# Mutating a nanobody against an ATP-binding protein

The target is an ATP-binding protein, possibly a single domain of it: MTKPAVARRHLPSSPFKPPVTRPPKQFAIGDRVTHDEYGLGRVIRIENEIAVFVDFGSLQARIMSPYGKLTKL

The starting nanobody, numbered sequentially along its chain: EVQLVESGGGVVQPGGSLRLSCAASGFTLGDYGASWVRQAPGKGPEWVSWISDDGSRTFYADSVKGRFTISRDNSKNTLYLQMNSLRPEDTALYYCATDGGDVSIWPSSSQGTLVTVSS

Structure prediction before any mutation:
Amino acid sequence: MTKPAVARRHLPSSPFKPPVTRPPKQFAIGDRVTHDEYGLGRVIRIENEIAVFVDFGSLQARIMSPYGKLTKL
Amino acid sequence: EVQLVESGGGVVQPGGSLRLSCAASGFTLGDYGASWVRQAPGKGPEWVSWISDDGSRTFYADSVKGRFTISRDNSKNTLYLQMNSLRPEDTALYYCATDGGDVSIWPSSSQGTLVTVSS
Repeated sequence: MTKPAVARRHLPSSPFKPPVTRPPKQFAIGDRVTHDEYGLGRVIRIENEIAVFVDFGSLQARIMSPYGKLTKL
Repeated sequence: EVQLVESGGGVVQPGGSLRLSCAASGFTLGDYGASWVRQAPGKGPEWVSWISDDGSRTFYADSVKGRFTISRDNSKNTLYLQMNSLRPEDTALYYCATDGGDVSIWPSSSQGTLVTVSS
């Protein structure tokens, strides 16, 4: 098994309202980001749709898809 | 102070073995999953392996599967990585990290432990 953990499944959209169309979250090296818990950071490496590595200054992190708490700035 | 201290690195020939340790202080390591991450010279960090909080589940990167074994001793607040059949591409600084949910995290101030595999 090569992956550190099984990727979490997205919850399905409500069947009674139209789904909000938005692009899948994608990140590139150098992107400025904010994390709900760790604040401002910068993407330093991408693991092809599995995870991103982020430098938050005092902390380093590997954050797995689907990036629910991570927002591109 | 919360601290993770890696040790056990060294210089070995291809095919050799090393055992890395990561001592945690200032918190209970057994409350968290744990990972090893490595960074080769001039490259970005690469995830190596993960172990669940109680040690019952493990996962490995393809590049190390079958050669590396992650383990933990929660009574000693310590994480281990047994590295066998070492290759030159395993040369890197090795860091331990704590895992919560979808995040592995470690201090930027961590020194890591250097593993050099060369003939």

All structures and binding effects here are computed rather than measured, and may be mistaken.

## Phe59Met, Gly101Asn, Trp106Ser

What happens if the binder changes phenylalanine 59 to methionine, glycine 101 to asparagine and tryptophan 106 to serine? Computed binding drops sharply, and no reliable complex emerges. In the parent sequence, Phe59 rests on target Ala5, Gly101 grazes target Arg8, and Trp106 lies against target Phe53, Gln60 and Ala61. Losing aromatic packing is a plausible cause, though this trial cannot single out one mutation.

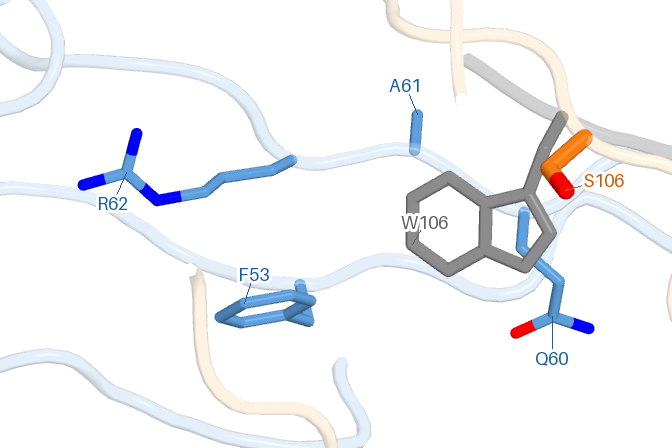
Trp106Ser laid onto the parent's pose, with the old side chain gray, the new one orange, and target Phe53, Gln60, Ala61 and Arg62 blue. These views use one predicted model apiece and draw its polar contacts as dashes; the discussion ignores those that don't recur across predictions.

## Asp53Ser

What about the binder's aspartate 53 to serine, alone? The variant is predicted to bind worse, and its placement becomes uncertain. Asp53 has no lasting contact with the target, so contacts do not explain the loss.

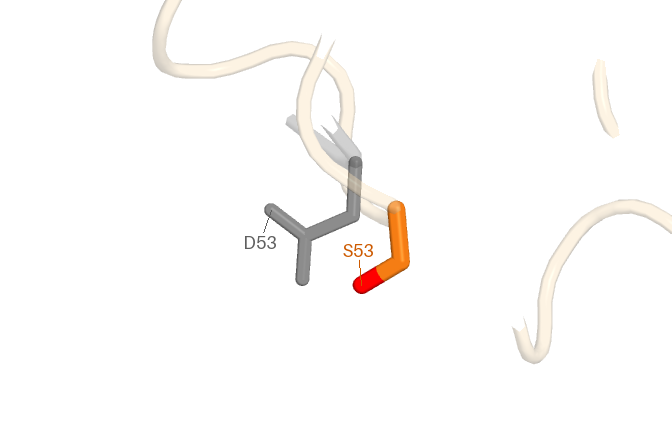
Asp53Ser, with no target residue near enough to draw.

## Trp50Gln

How does the binder respond to tryptophan 50 to glutamine? The modelled interaction gets stronger, and this variant becomes the parent sequence. A bulky ring gives way to a smaller polar amide, but neither touches the target consistently, leaving the reason unclear.

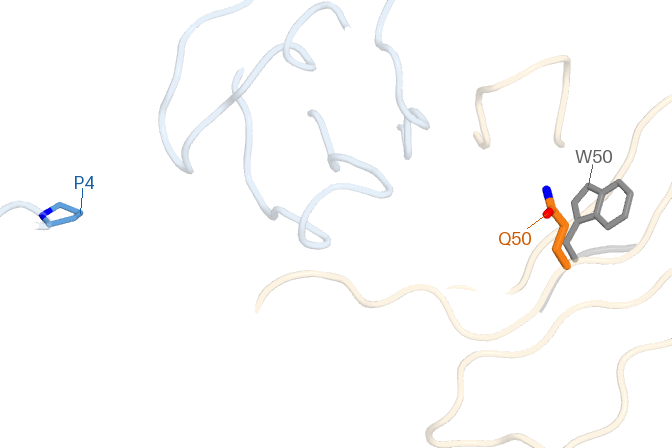
Trp50Gln with target Pro4.

## Asp102Ile

What follows from mutating the binder's aspartate 102 to isoleucine? It is predicted to bind far worse, with no dependable pose. Asp102 forms a backbone-to-backbone hydrogen bond with target Met64. Isoleucine has the same backbone groups, so the side chain may matter indirectly, perhaps through loop shape or solvation.

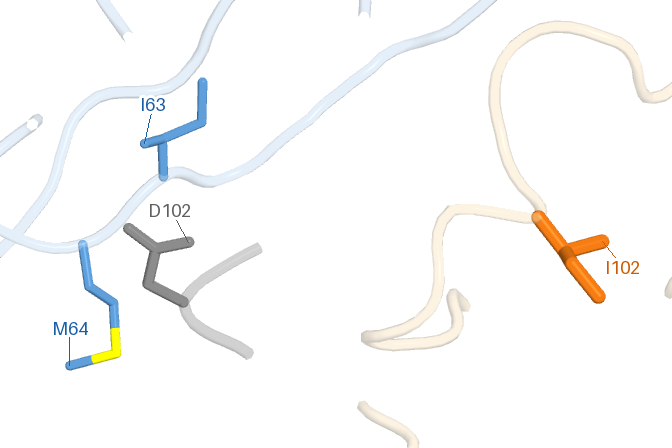
Asp102Ile laid onto the parent's pose, with target Ile63 and Met64.

## Ser104Glu, Ile105Trp, Trp106Gln

Where do serine 104 to glutamate, isoleucine 105 to tryptophan and tryptophan 106 to glutamine take the binder? Computed binding falls steeply, and the complex cannot be placed reliably. In the parent sequence, Ser104 and Trp106 pair with the backbone of target Arg62 and Gln60, while Ile105 nestles against target Tyr38 and Leu59. Changing charge and bulk along this strand-like stretch may spoil its fit.

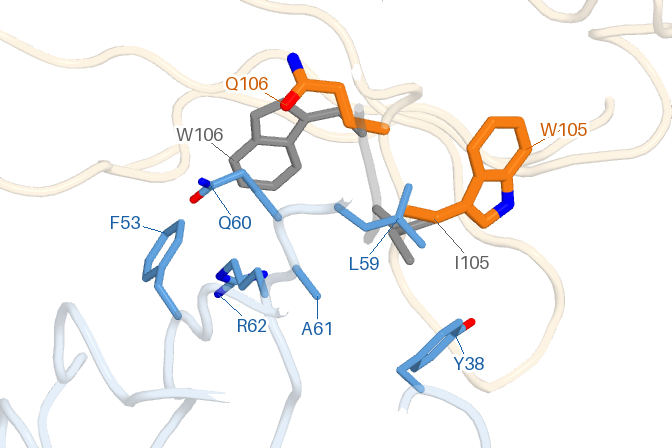
Trp106Gln and Ile105Trp laid onto the parent's pose, with target Tyr38, Phe53 and Leu59 through Arg62.

## Ser104Phe

And the binder's serine 104 to phenylalanine, by itself? The modelled interaction gets much weaker, with no convincing bound arrangement. Serine holds target Arg62 through the backbone, and a large ring may be hard to accommodate where the chains run so close.

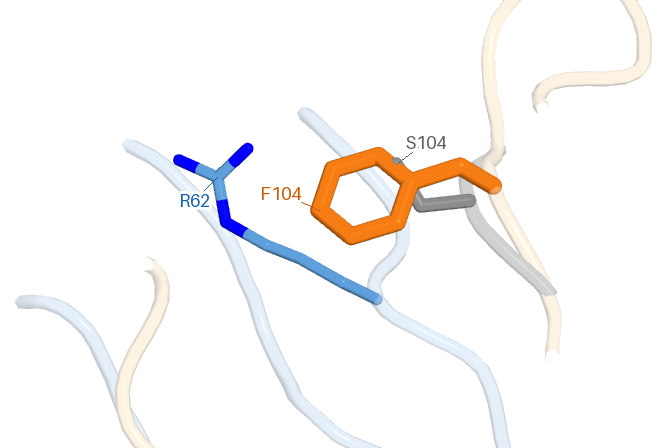
Ser104Phe laid onto the parent's pose, with target Arg62.

## Ser56Asp, Gly100Asp, Ser104Thr

What if the binder combines serine 56 to aspartate, glycine 100 to aspartate and serine 104 to threonine? Computed binding goes up, and all three mutations enter the parent sequence. Positions 56 and 100 make no persistent target contact before or after, and Thr104 keeps the backbone bond to target Arg62. Threonine is small and favors extended strands, which might help, but the unchanged contacts do not identify a cause.

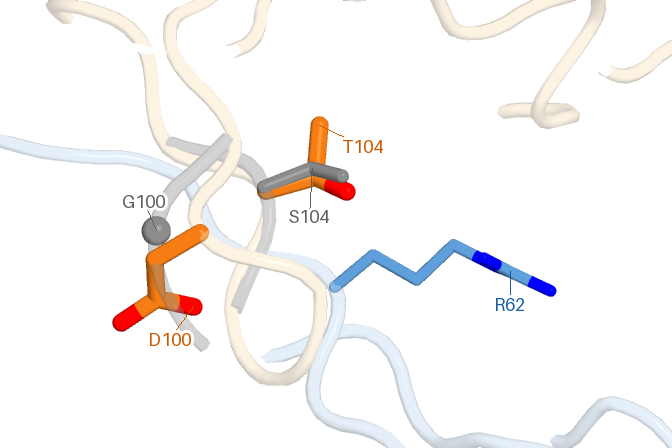
Ser104Thr and Gly100Asp with target Arg62.

## Gly30Ser, Asp53Ser, Thr104Leu

How does the binder fare with glycine 30 to serine, aspartate 53 to serine and threonine 104 to leucine? It is predicted to bind much worse. Positions 30 and 53 still lack stable target contacts, while Leu104 keeps the backbone bond and adds packing against target Arg62. That extra contact does not explain a loss. Asp53Ser, already unfavorable alone, may contribute.

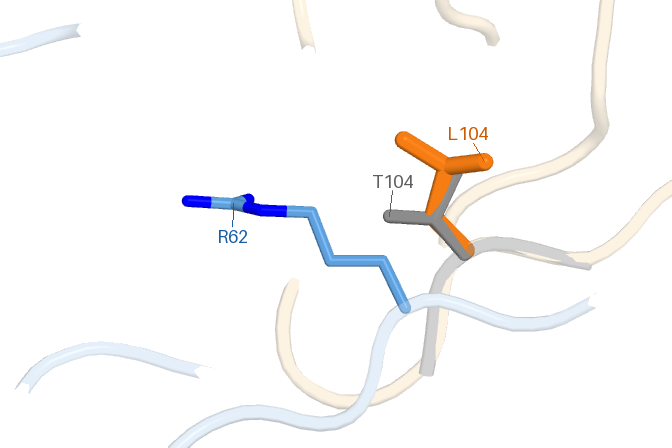
Thr104Leu with target Arg62.

## Thr104Lys

What does threonine 104 to lysine do to the binder? Computed binding goes down sharply, leaving no trustworthy pose. Thr104 pairs with the backbone of target Arg62, so lysine would bring a long, positive side chain near another. Both size and repulsion could count.

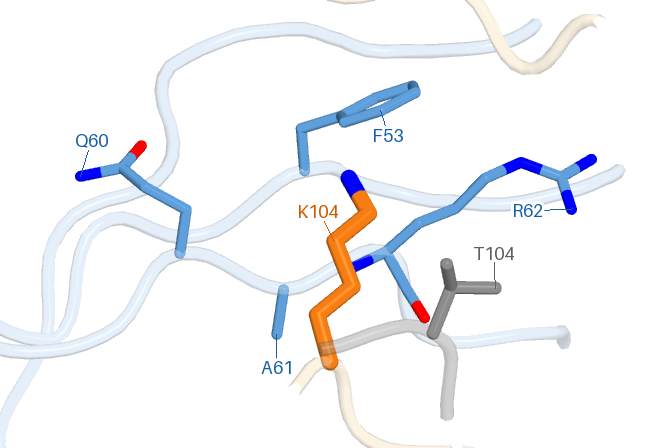
Thr104Lys laid onto the parent's pose, with target Phe53, Gln60, Ala61 and Arg62.

## Thr104Ser, Ile105Val, Pro107Asp

Which way do the binder mutations threonine 104 to serine, isoleucine 105 to valine and proline 107 to aspartate move things? The modelled interaction gets weaker. Ser104 retains its backbone bond, and Asp107, like proline, only brushes target Ser58 and Leu59. The shorter Val105 reaches target Tyr38 and Leu59 but loses Ala61.

Elsewhere, despite some new packing, binder Ser108 loses hydrogen bonds to target Leu59 and Gln60, and binder Asp100 comes near the similarly charged target Glu37. The cost may be spread across these changes.

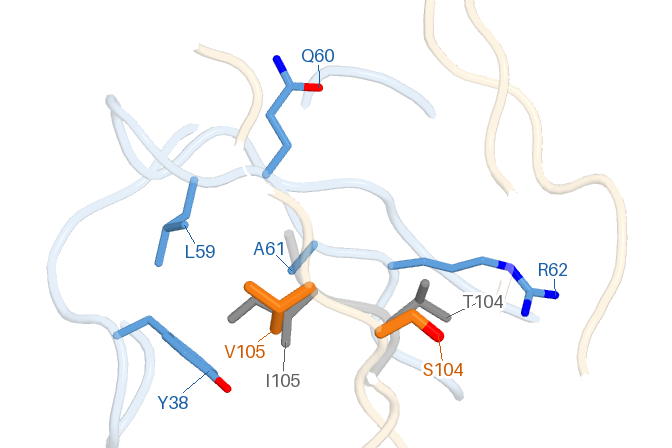
Ile105Val and Thr104Ser, with the old binder laid onto the new pose beside target Tyr38 and Leu59 through Arg62.

## Thr104Ala, Ile105Gln, Trp106Ile

What would you expect from threonine 104 to alanine, isoleucine 105 to glutamine and tryptophan 106 to isoleucine? This binder is predicted to bind far worse and finds no reliable position. In the parent sequence, Ile105 and Trp106 cover a largely hydrophobic surface including target Tyr38, Phe53, Leu59 and Ala61. Polar glutamine and smaller isoleucine probably cover it poorly, though Ala104 may also contribute.

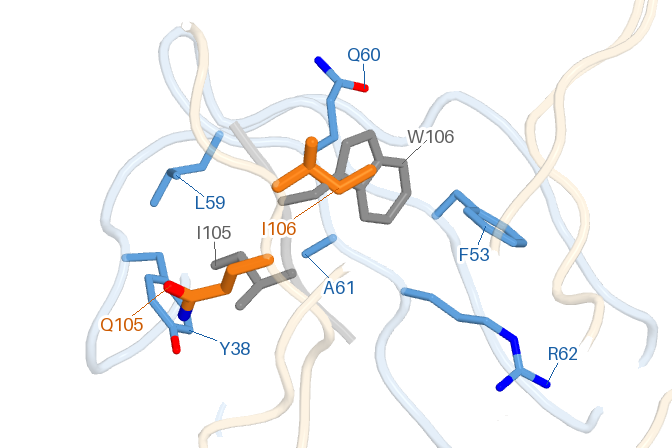
Trp106Ile and Ile105Gln laid onto the parent's pose, with target Tyr38, Phe53 and Leu59 through Arg62.

## Asp102Gly, Val103Ala, Ser108Asp

Suppose the binder changes aspartate 102 to glycine, valine 103 to alanine and serine 108 to aspartate: what then? Computed binding falls a long way. Gly102 keeps the backbone bond to target Met64, but Ala103 only skims target Ile63, where valine packed. Asp108 retains bonds to target Ser58 and Gln60, loses those to the Gly57 and Leu59 backbone, and sits near target Asp55. Thinner packing, lost bonds and charge repulsion are all plausible costs.

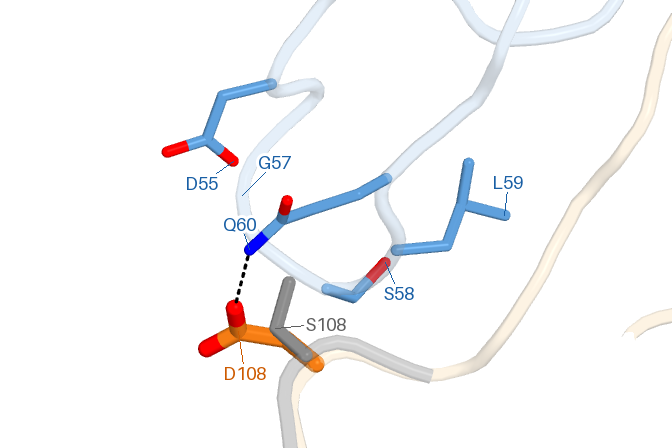
Ser108Asp with target Asp55 and Gly57 through Gln60.

## Asp102Ser, Pro107Leu, Ser108Phe

How about the binder's aspartate 102 to serine, proline 107 to leucine and serine 108 to phenylalanine? The modelled interaction becomes far weaker, and the pose is uncertain. Ser108 hydrogen-bonds along target Gly57 through Gln60, whereas phenylalanine is bulky and has no hydroxyl. Removing proline might also loosen the binder's loop, but the effects cannot be separated.

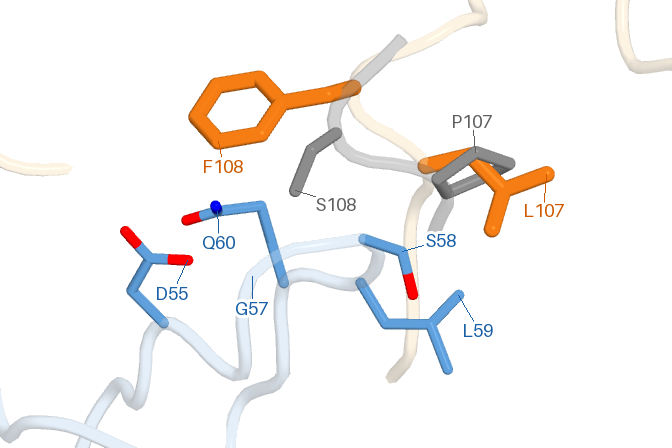
Ser108Phe and Pro107Leu laid onto the parent's pose, with target Asp55 and Gly57 through Gln60.

## Asp102Ile, Val103Leu, Ser108Asn

What comes of aspartate 102 to isoleucine, valine 103 to leucine and serine 108 to asparagine in the binder? Computed binding drops heavily, and the pose shifts. Ile102 keeps the bond to target Met64, and Leu103 reaches target Tyr38 as well as Ile63. Asn108 gains a hydrogen bond to target Asp55 but loses the one to Leu59. These contacts hardly account for the drop, although Asp102Ile was already costly alone.

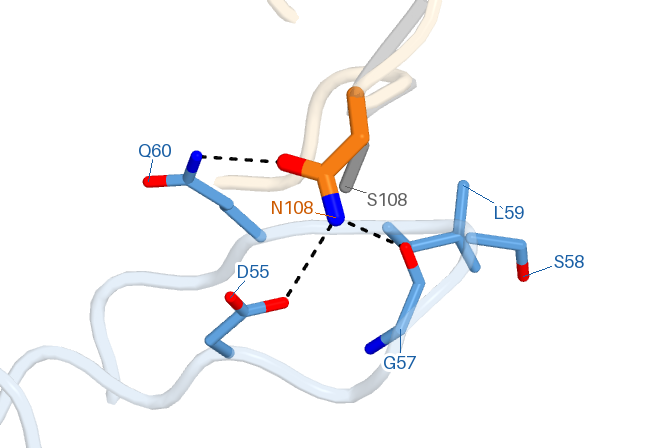
Ser108Asn with target Asp55 and Gly57 through Gln60.

## Trp106Ser

What does the binder's tryptophan 106 to serine do on its own? The variant is predicted to bind much worse, with no credible docking. Serine could still offer a backbone bond to target Gln60, but cannot span Phe53, Gln60 and Ala61. This suggests that the broad indole ring itself matters.

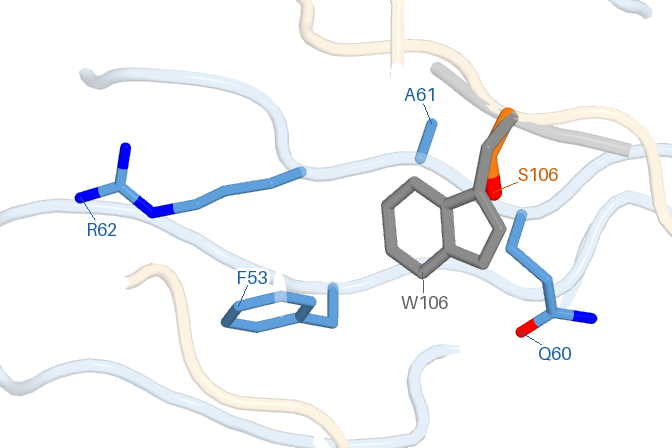
Trp106Ser laid onto the parent's pose, with target Phe53, Gln60, Ala61 and Arg62.

## Asp56Ser

What happens on returning the binder's aspartate 56 to serine? Computed binding stays about level, and the parent sequence keeps Asp56. Neither residue engages the target steadily. The earlier joint gain therefore probably comes from Asp100, Thr104 or both.

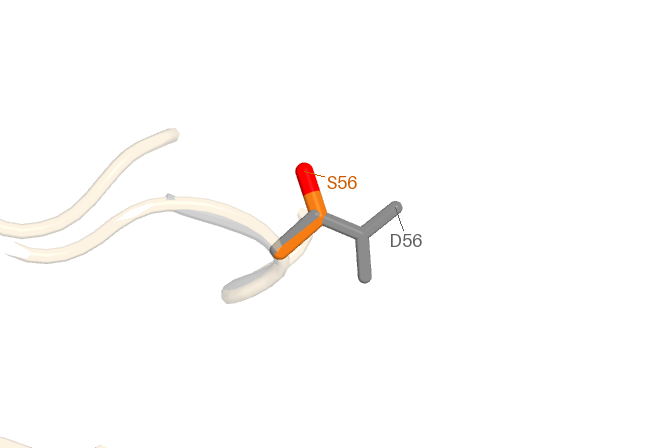
Asp56Ser, with the old binder laid onto the new pose and no target residue near enough to draw.

## Gln50Trp, Asp53Ser, Thr104Ile

How do glutamine 50 to tryptophan, aspartate 53 to serine and threonine 104 to isoleucine affect the binder? The modelled interaction gets much weaker, without a dependable pose. This trial undoes a favorable mutation, repeats an unfavorable one and enlarges the residue paired with target Arg62. Any of these could contribute.

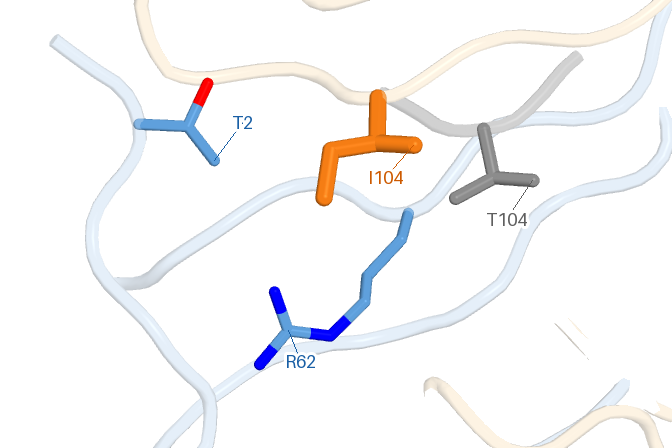
Thr104Ile with target Thr2 and Arg62.

## What this target asks of a binder

The best design carries tryptophan 50 to glutamine, serine 56 to aspartate, glycine 100 to aspartate and serine 104 to threonine. It is predicted to bind far better than the start, with a confidently modelled interface.

Its sequence is: EVQLVESGGGVVQPGGSLRLSCAASGFTLGDYGASWVRQAPGKGPEWVSQISDDGDRTFYADSVKGRFTISRDNSKNTLYLQMNSLRPEDTALYYCATDDGDVTIWPSSSQGTLVTVSS

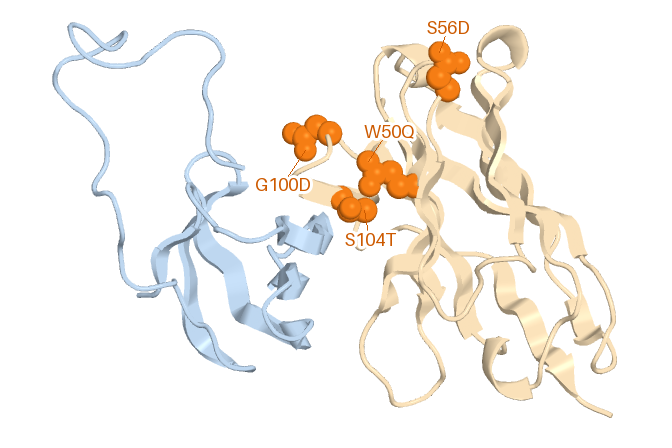
The whole final complex, with the target pale blue, the binder pale orange and side chains that differ from the start as orange spheres.

The predictions favor a binder loop that runs alongside a target strand, with Asp102, Thr104 and Trp106 bonding backbone to backbone with target Met64, Arg62 and Gln60. They favor hydrophobic side chains along it: Val103 on target Ile63, Ile105 on Tyr38, Leu59 and Ala61, and the large Trp106 ring on Phe53. Small, polar Ser108 bonds to the target loop around Gly57 and Ser58. Binder Pro45 and Trp47, never mutated here, add packing on target Ile44, Phe53 and Arg62.

The predictions also favor a small hydroxyl-bearing residue at binder position 104, along with Gln50 and Asp53, for which contacts offer no explanation. Single mutations argue against isoleucine at 102, phenylalanine or lysine at 104, and serine at 53 or 106. Combined mutations suggest, less firmly, avoiding a smaller residue at 103, a polar one at 105, and bulk or negative charge at 108.